Client: The target is a bacterial RHS repeat domain-containing protein: MFKRQLGVTAETLSFQYDLLGRLVEETTPQGTLNYEYDPLSNLTTLTLPTGQHLNHLYYGSGHLHQLNLDGQLISDMERDDLHREVYRTQGKLTSCFGYDPMGRKSWQFAS

The starting minibinder is: GKEEAKEVFDEMLEIFREAGDLFDEDNLEILQNLNFDKFADISPDILYLIFRSLFRNFARKRQ

Modelled complex:
């Protein structure tokens, strides 16, 4: 069931999904958002109504490692305790390592 | 301008902190480290959409 929010009942939200059932487009009164994913179905790129890209980078576990806006770093793991560079959604590194930040061997990111 | 965007930013970070149980701890940490200075040129309406997207995509899925 979908709940409506107070004060916005006249506005319409529209959603589009890809063949895997992943959200790829959302239209709001403020504009359209587009979503892109890596082969593991992690959200890698949110394209804002302004055309700017909010990029998401992940560890192999699927946990967020970094957010950047058109390449400008807006958050990362400051302490970076794991220091493992096992995955990058930029540059097609998804097949380079079989580890996640917790040192577990991961076999699911090949699907 | 900037003051309205700062208010939206601060409110959204408070929501992440208050709803922290809905997030994986590693994802929550990076979401809570967002820095307003990096968002200073983004309008309040777009900031809201960014935070809503982050919340929707990284909160644990339960309806």
């Amino acid at each position: 069931m979908f709940k409506r929010q107070l004060g916005v009942t006249a506005e319409t939200l529209s959603f589009q999904y890809d063949l895997l059932g992943r959200l790829v487009e959302e239209t709001t009164p403020q504009g359209t958002l587009n979503y892109e994913y890596d082969p593991l179905s992690n959200l890698t790129t949110l394209t804002l109504p302004t055309g700017q890209h909010l990029n998401h980078l992940y560890y192999g576990s699927g946990h967020l490692h970094q957010l950047n806006l058109d390449g400008q770093l807006i958050s990362d793991m400051e302490r970076d305790d794991l220091h493992r560079e096992v995955y990058r959604t930029q540059g097609k590194l998804t097949s380079c390592f079989g580890y996640d930040p917790m040192g577990r061997k991961s076999w699911q990111f090949a699907s | 301008g900037k003051e309205e965007a700062k208010e939206v930013f601060d409110e959204m970070l408070e929501i992440f902190r208050e709803a922290g149980d809905l997030f994986d701890e590693d994802n929550l940490e990076i979401l809570q480290n967002l820095n307003f200075d990096k968002f200073a040129d983004i309008s309040p309406d777009i900031l809201y959409l960014i935070f809503r997207s982050l919340f929707r995509n990284f909160a644990r899925k339960r309806q």

Consultant: Every structure and outcome here is a computed prediction, not a measurement.

Client: What about the binder mutations Glu29Gln/Arg56Lys? Glu29 rests against target Met77, while Arg56 forms a salt bridge with target Glu26 and a hydrogen bond with target Tyr35.

Consultant: Predicted affinity is about unchanged, so the start remains the running best. The pose shifts, with Gln29 still against Met77. Lys56 keeps the salt bridge but loses the hydrogen bond, suggesting that bond is dispensable here.

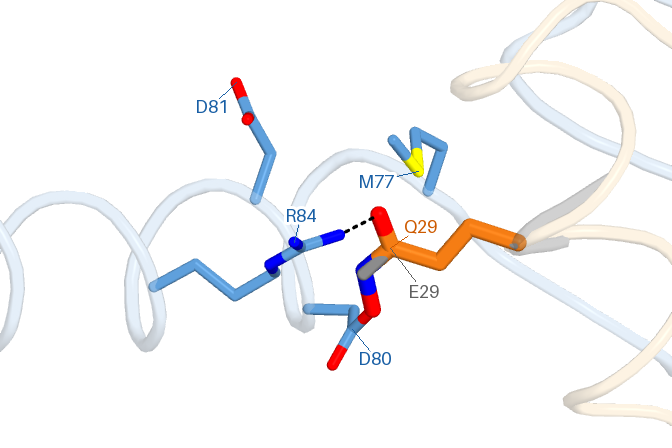
Glu29Gln near target Met77 and Arg84, with the old side chain gray, the new one orange and target residues blue. Dashes in these pictures mark polar contacts in a single prediction; the text counts only contacts that most of the models share.

Client: And Asn33Tyr/Phe39Val? Asn33 grazes target Ile74, Ser75 and Asp76, and Phe39 leans on Ile74.

Consultant: Computed binding holds level, and neither is kept. In a shifted pose, Tyr33 reaches target Met77, Val39 retains Ile74, and binder Asp26 hydrogen-bonds to target His63, all without evident benefit.

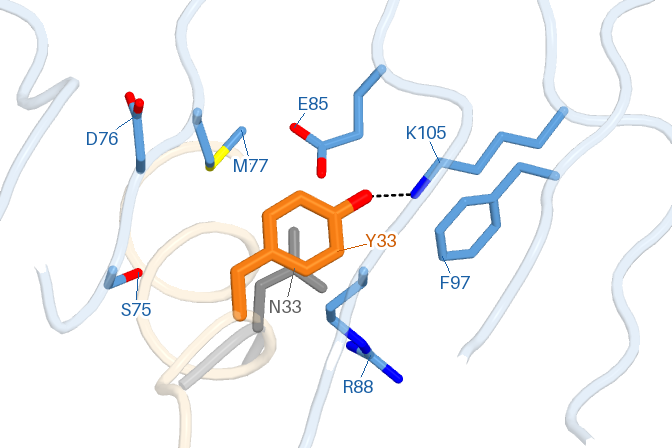
Asn33Tyr beside target Ser75, Asp76 and Met77.

Client: What does Lys61Arg do? This loop lysine has no stable target contact.

Consultant: It leaves predicted affinity much the same and is dropped. Arginine keeps the charge and finds no partner either.

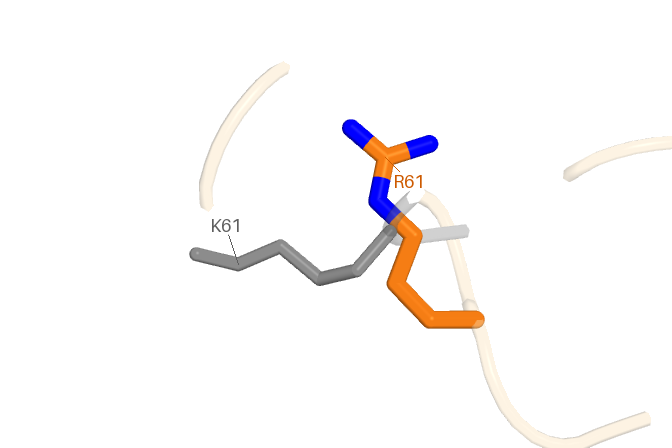
Lys61Arg, with no target residue close enough to show.

Client: How about Phe39Val alone, replacing the loop's ring against target Ile74?

Consultant: It is predicted to strengthen binding and becomes the running best. Val39 meets target Leu69, binder Asn35 makes a backbone-to-backbone hydrogen bond with Ile74, and binder Leu49 reaches target Gln30. A smaller side chain may let the loop settle along the target strand, a benefit Tyr33 perhaps masked earlier.

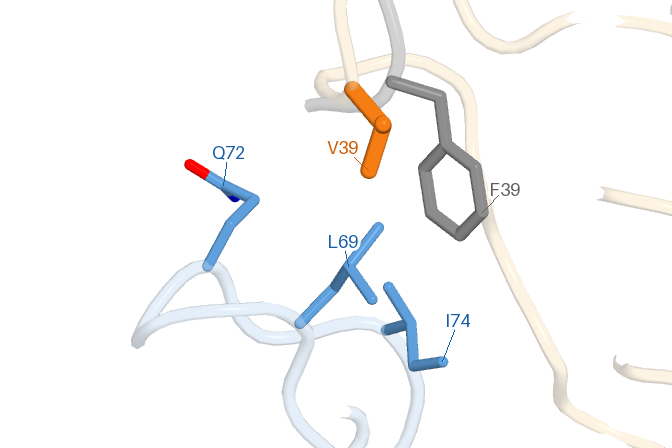
Phe39Val with target Leu69, Gln72 and Ile74.

Client: And Asn33Leu/Ser53Leu? Asn33 brushes target Ile74, Ser75 and Met77, while Ser53 just reaches target Tyr35 and Leu46.

Consultant: Predicted affinity falls sharply, so both are discarded. No reliable pose emerges. Leucines may crowd sites suited to small polar residues, but neither mutation can be singled out.

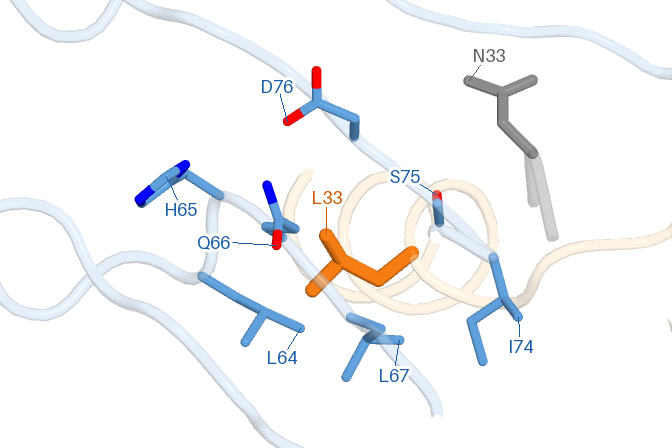
Asn33Leu overlaid on the earlier pose, near target Ile74, Ser75 and Asp76.

Client: What of Glu29Asn/Asn33Gln/Asn35Phe? Glu29 contacts target Met77, Asn33 skims the same area, and Asn35 has that backbone bond to target Ile74.

Consultant: Computed binding goes down steeply, and the running best stands. The binder cannot be placed with confidence, so contacts offer no explanation.

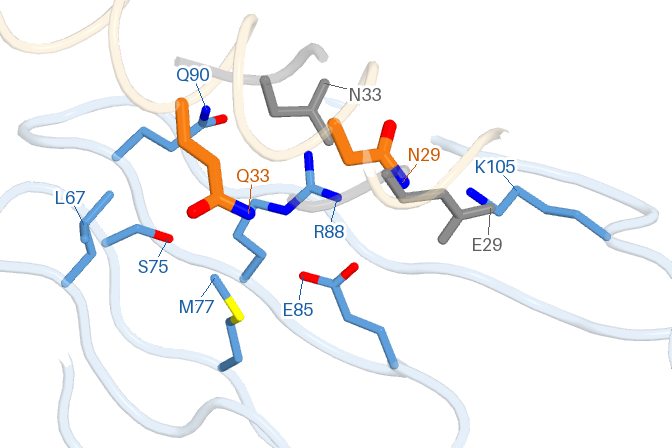
Asn33Gln and Glu29Asn with target Leu67, Ser75 and Met77.

Client: What about Ile30Val? Ile30 sits against target Leu64, His65, Gln66 and Ser75, with a backbone hydrogen bond to Ser75.

Consultant: Predicted affinity hardly moves, and the mutation is set aside. Val30 keeps the bond and touches target Leu64, Leu67 and Met77, so one carbon fewer seems tolerable.

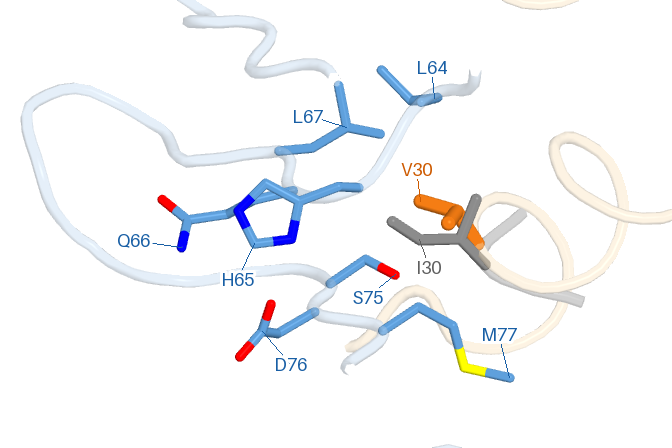
Ile30Val among target Leu64, Leu67, Ser75 and Met77.

Client: And Ile46Leu, where the third helix meets target Leu48, Pro49 and Thr50?

Consultant: Computed binding is similar, so isoleucine stays. Leu46 loses Pro49 but keeps the other two, apparently an adequate hydrophobic substitute.

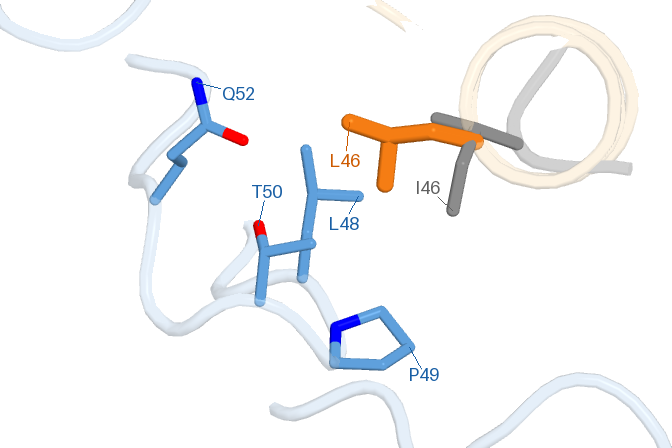
Ile46Leu beside target Leu48, Pro49 and Thr50.

Client: What happens with Glu11Arg/Glu29Arg/Arg52Asp? Binder Glu11 has no lasting contact, Glu29 touches target Met77, and Arg52 pairs with target Glu26.

Consultant: This design is predicted to weaken binding greatly and is rejected. It has no dependable pose. Asp52 would plausibly repel Glu26, though three simultaneous charge reversals leave the cause uncertain.

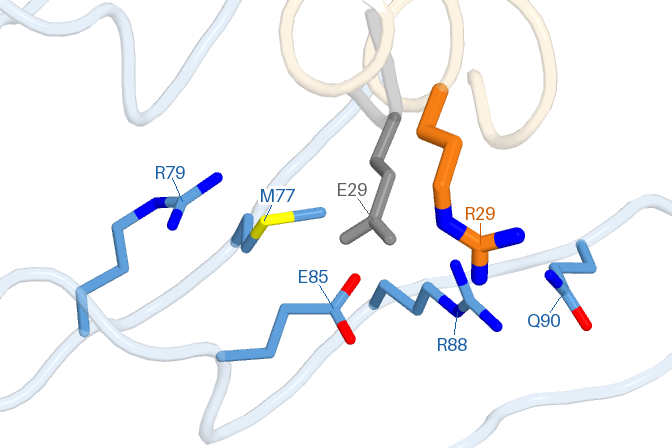
Glu29Arg overlaid on the earlier pose, near target Met77, Arg79 and Glu85.

Client: And Glu11Trp/Phe51Leu? Neither helical residue consistently touches the target.

Consultant: There is no real change in predicted affinity, and neither is retained. The pose moves and Trp11 grazes target Phe2, while Leu51 stays unengaged. Both seem peripheral to the interface.

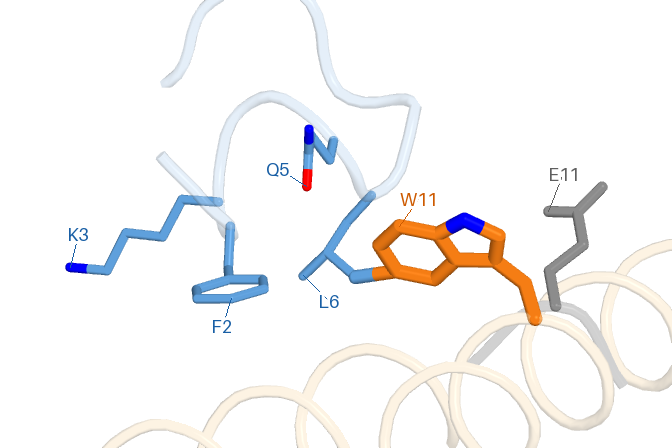
Glu11Trp near target Phe2 and Lys3.

Client: How about Ile50Met/Lys61Arg? Ile50 lies against target Leu48 and Leu54, while Lys61 still lacks a partner.

Consultant: Predicted affinity rises, making this the running best. Met50 touches the same leucines, and Arg61 remains free. Binder Ser53 gains a hydrogen bond to target Tyr35, and binder Asp26 and Asn35 add packing, though Val39 and Leu49 lose some. Since Lys61Arg alone did little earlier, flexible methionine fitting between the leucines is the likelier cause.

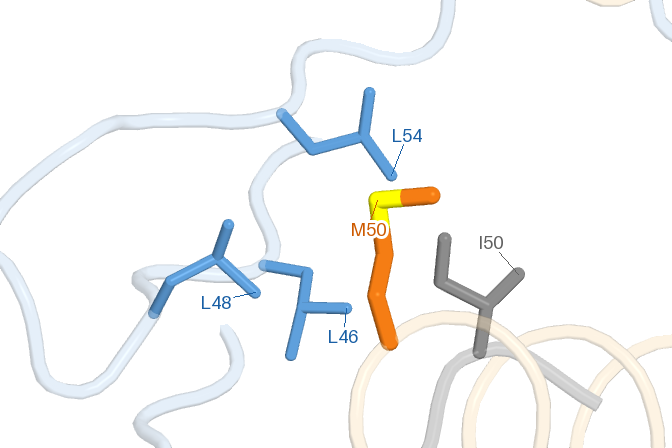
Ile50Met with target Leu46, Leu48 and Leu54.

Client: And Ile30Leu/Phe55His? Ile30 now nestles among target Leu64, His65, Leu67 and Ser75 through Met77. Phe55 has no regular target contact.

Consultant: Computed binding goes down, so both are dropped. Leu30 keeps those contacts and adds target Gln66, while His55 makes none, so contacts don't explain the loss. Leucine's different branching may fit less well, or histidine may unsettle the binder's fold.

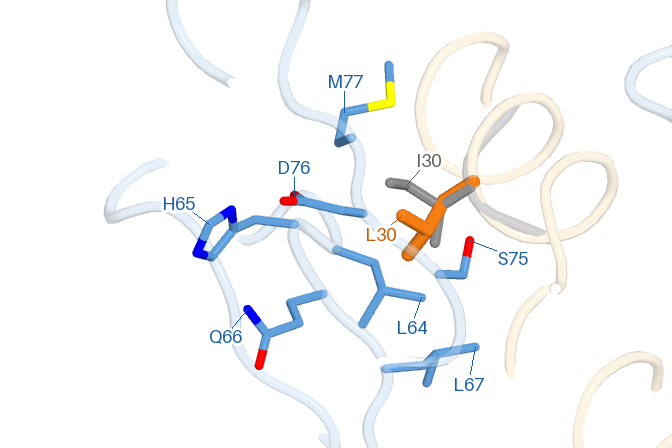
Ile30Leu among target Leu64, Gln66, Leu67 and Met77.

Client: What about Met12Gly/Leu54Gln? Met12 has no steady target partner, and binder Leu54 touches the target's Leu54 and His56.

Consultant: Predicted affinity stays about level, and the running best is unchanged. Gln54 keeps both contacts and hydrogen-bonds to His56. Binder Asn33 gains a backbone bond to target Ser75, while binder Asp26 leaves target Met77. Glycine tends to destabilize helices and might cancel a gain.

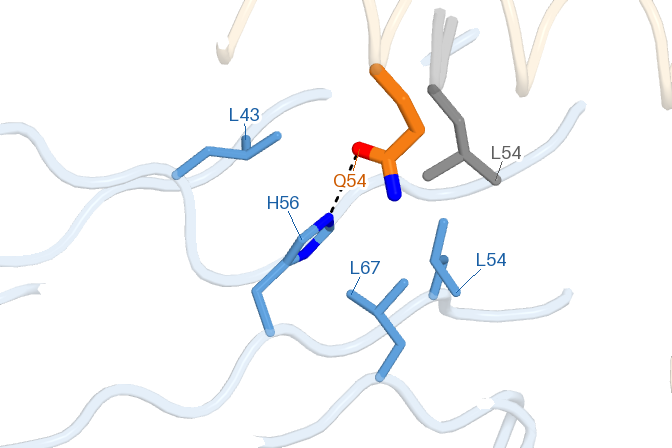
Leu54Gln beside target Leu54 and His56.

Client: And Glu29Arg/Leu54Gln/Asn57His? On the target, Glu29 touches Met77, binder Leu54 meets Leu54 and His56, and Asn57 meets Leu43.

Consultant: Together they are predicted to strengthen binding, and all carry forward. Those contacts persist in a shifted pose, and Gln54 again bonds to His56. Binder Leu49 regains target Gln30, while some packing elsewhere is lost. The hydrogen bond may help, but no mutation's effect is isolated. Arg29 is evidently acceptable in this combination.

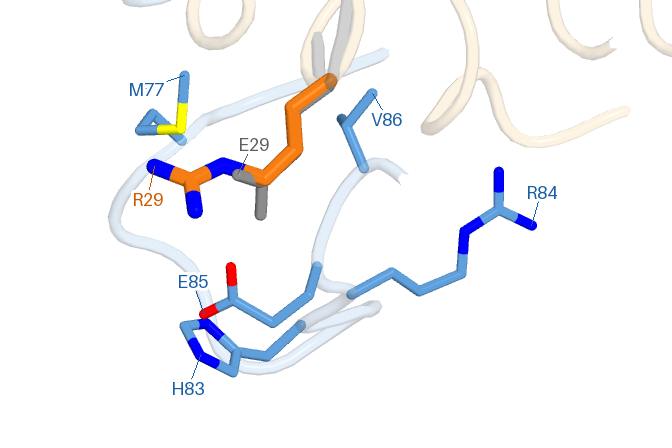
Glu29Arg near target Met77, Arg84 and Glu85.

Client: What does Leu22Arg do, at a loop position without stable target contact?

Consultant: Computed binding is essentially the same, so leucine stays. The pose shifts, but Arg22 finds no partner, which probably explains the indifference.

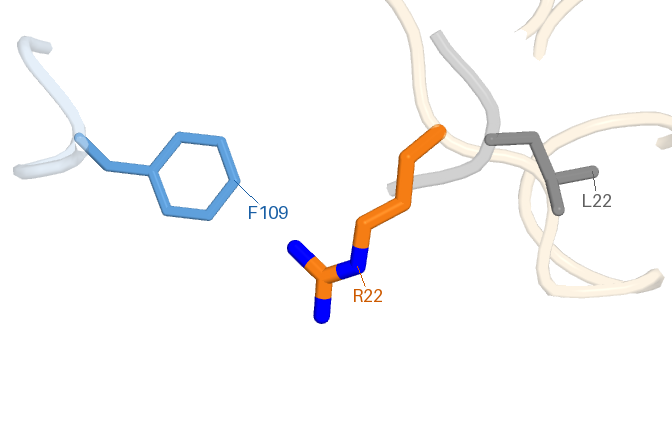
Leu22Arg with target Phe109.

Client: And Asp26His/Ile30Val? Asp26 rests on target His63, and Ile30 occupies the patch around target Leu64, Leu67 and Met77.

Consultant: Computed binding goes up, giving a new running best. His26 spans His63 and Met77, while Val30 keeps that patch and its backbone bond to target Ser75. As the pose shifts, binder Asn33 bonds to the target's Asp76 backbone and the binder's Leu34 backbone bonds to Ser75, though Val39 leaves target Ile74. Valine alone was neutral earlier, so histidine or the pairing probably matters.

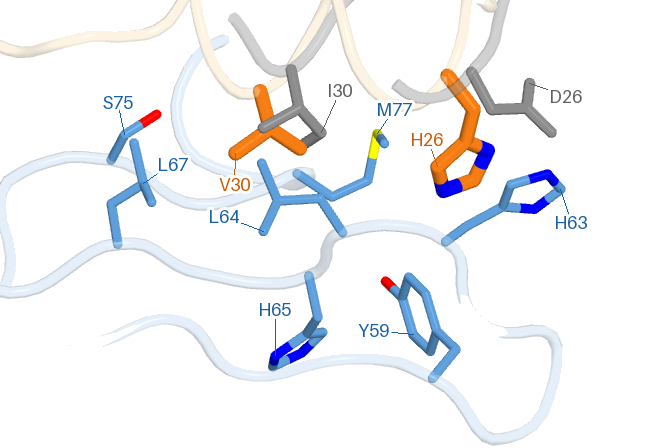
Ile30Val and Asp26His with target His63, Leu64, Ser75 and Met77.

Client: How about Asp45Glu, where the third helix touches target Gln30?

Consultant: Predicted affinity is little altered, and aspartate remains. The pose moves and the longer Glu45 only skims Gln30, suggesting this contact contributes little.

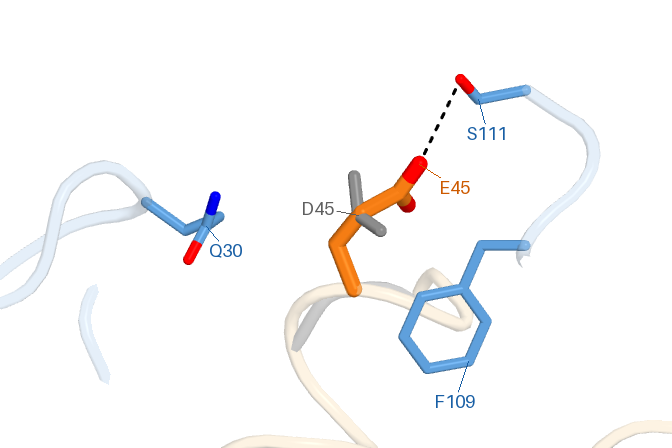
Asp45Glu near target Gln30 and Phe109.

Client: And Asn27Asp? Asn27 sits against target Leu64 and hydrogen-bonds to its backbone.

Consultant: Predicted affinity falls, so asparagine stays. Asp27 keeps both interactions and some packing is gained elsewhere, but binder Arg52 loses a salt bridge to target Glu11. That loss, or the cost of partly burying a charge, may be responsible.

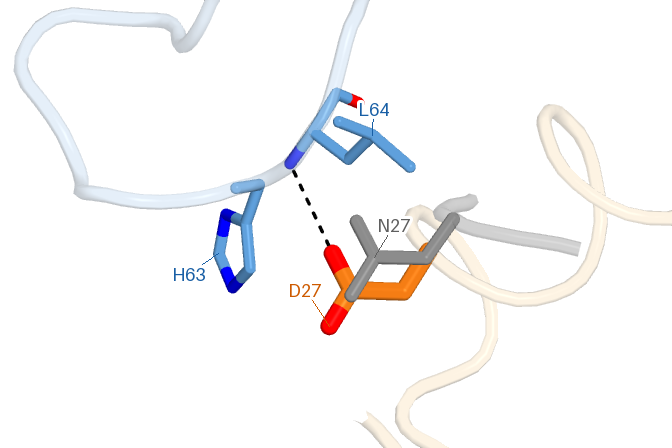
Asn27Asp beside target His63 and Leu64.

Client: Which design is best overall?

Consultant: The one carrying Asp26His/Glu29Arg/Ile30Val/Phe39Val/Ile50Met/Leu54Gln/Asn57His/Lys61Arg, with a confidently modelled interface and predicted affinity far above the start: GKEEAKEVFDEMLEIFREAGDLFDEHNLRVLQNLNFDKVADISPDILYLMFRSQFRHFARRRQ

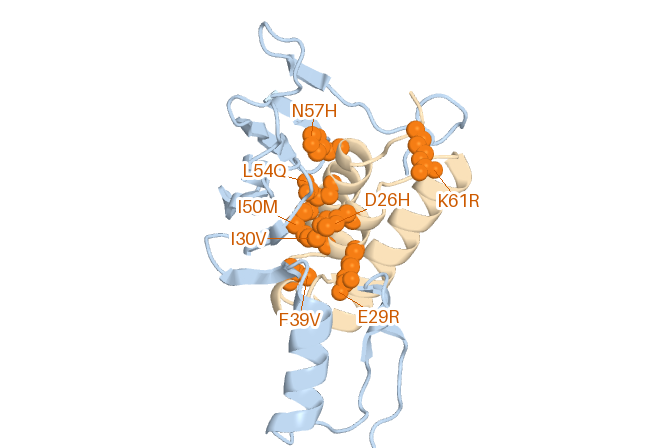
The final complex, with the target pale blue, the binder pale orange and mutated side chains as orange spheres.

Client: So what does this target want from a binder?

Consultant: The predictions favor hydrophobic packing on its strands, bordered by hydrogen bonds and salt bridges. In the binder's second helix, that means valine or isoleucine at 30 against target Leu64, Leu67 and Met77, and neutral Asn27 for the Leu64 backbone. His26, paired with Val30, covers target His63 and Met77. Binder residues 33 to 35 hydrogen-bond along target Ile74 to Asp76, and valine is favored over phenylalanine at nearby position 39.

In the third helix, they favor nonpolar Ile46, Leu49 and Met50 over target Leu33, Leu48 and Leu54. Polar Ser53 and Gln54 bond to target Tyr35 and His56, and positive side chains at 52 and 56 face target Glu26. The rings of His57 and Phe58 cover target Leu43 and Tyr58.

They disfavor aspartate at binder position 27. With less certainty about the individual culprit, they also disfavor combinations that make 52 acidic, put leucines at 33 and 53, alter 29, 33 and 35 together, or pair Leu30 with His55. Mutations away from the interface generally offer little predicted gain.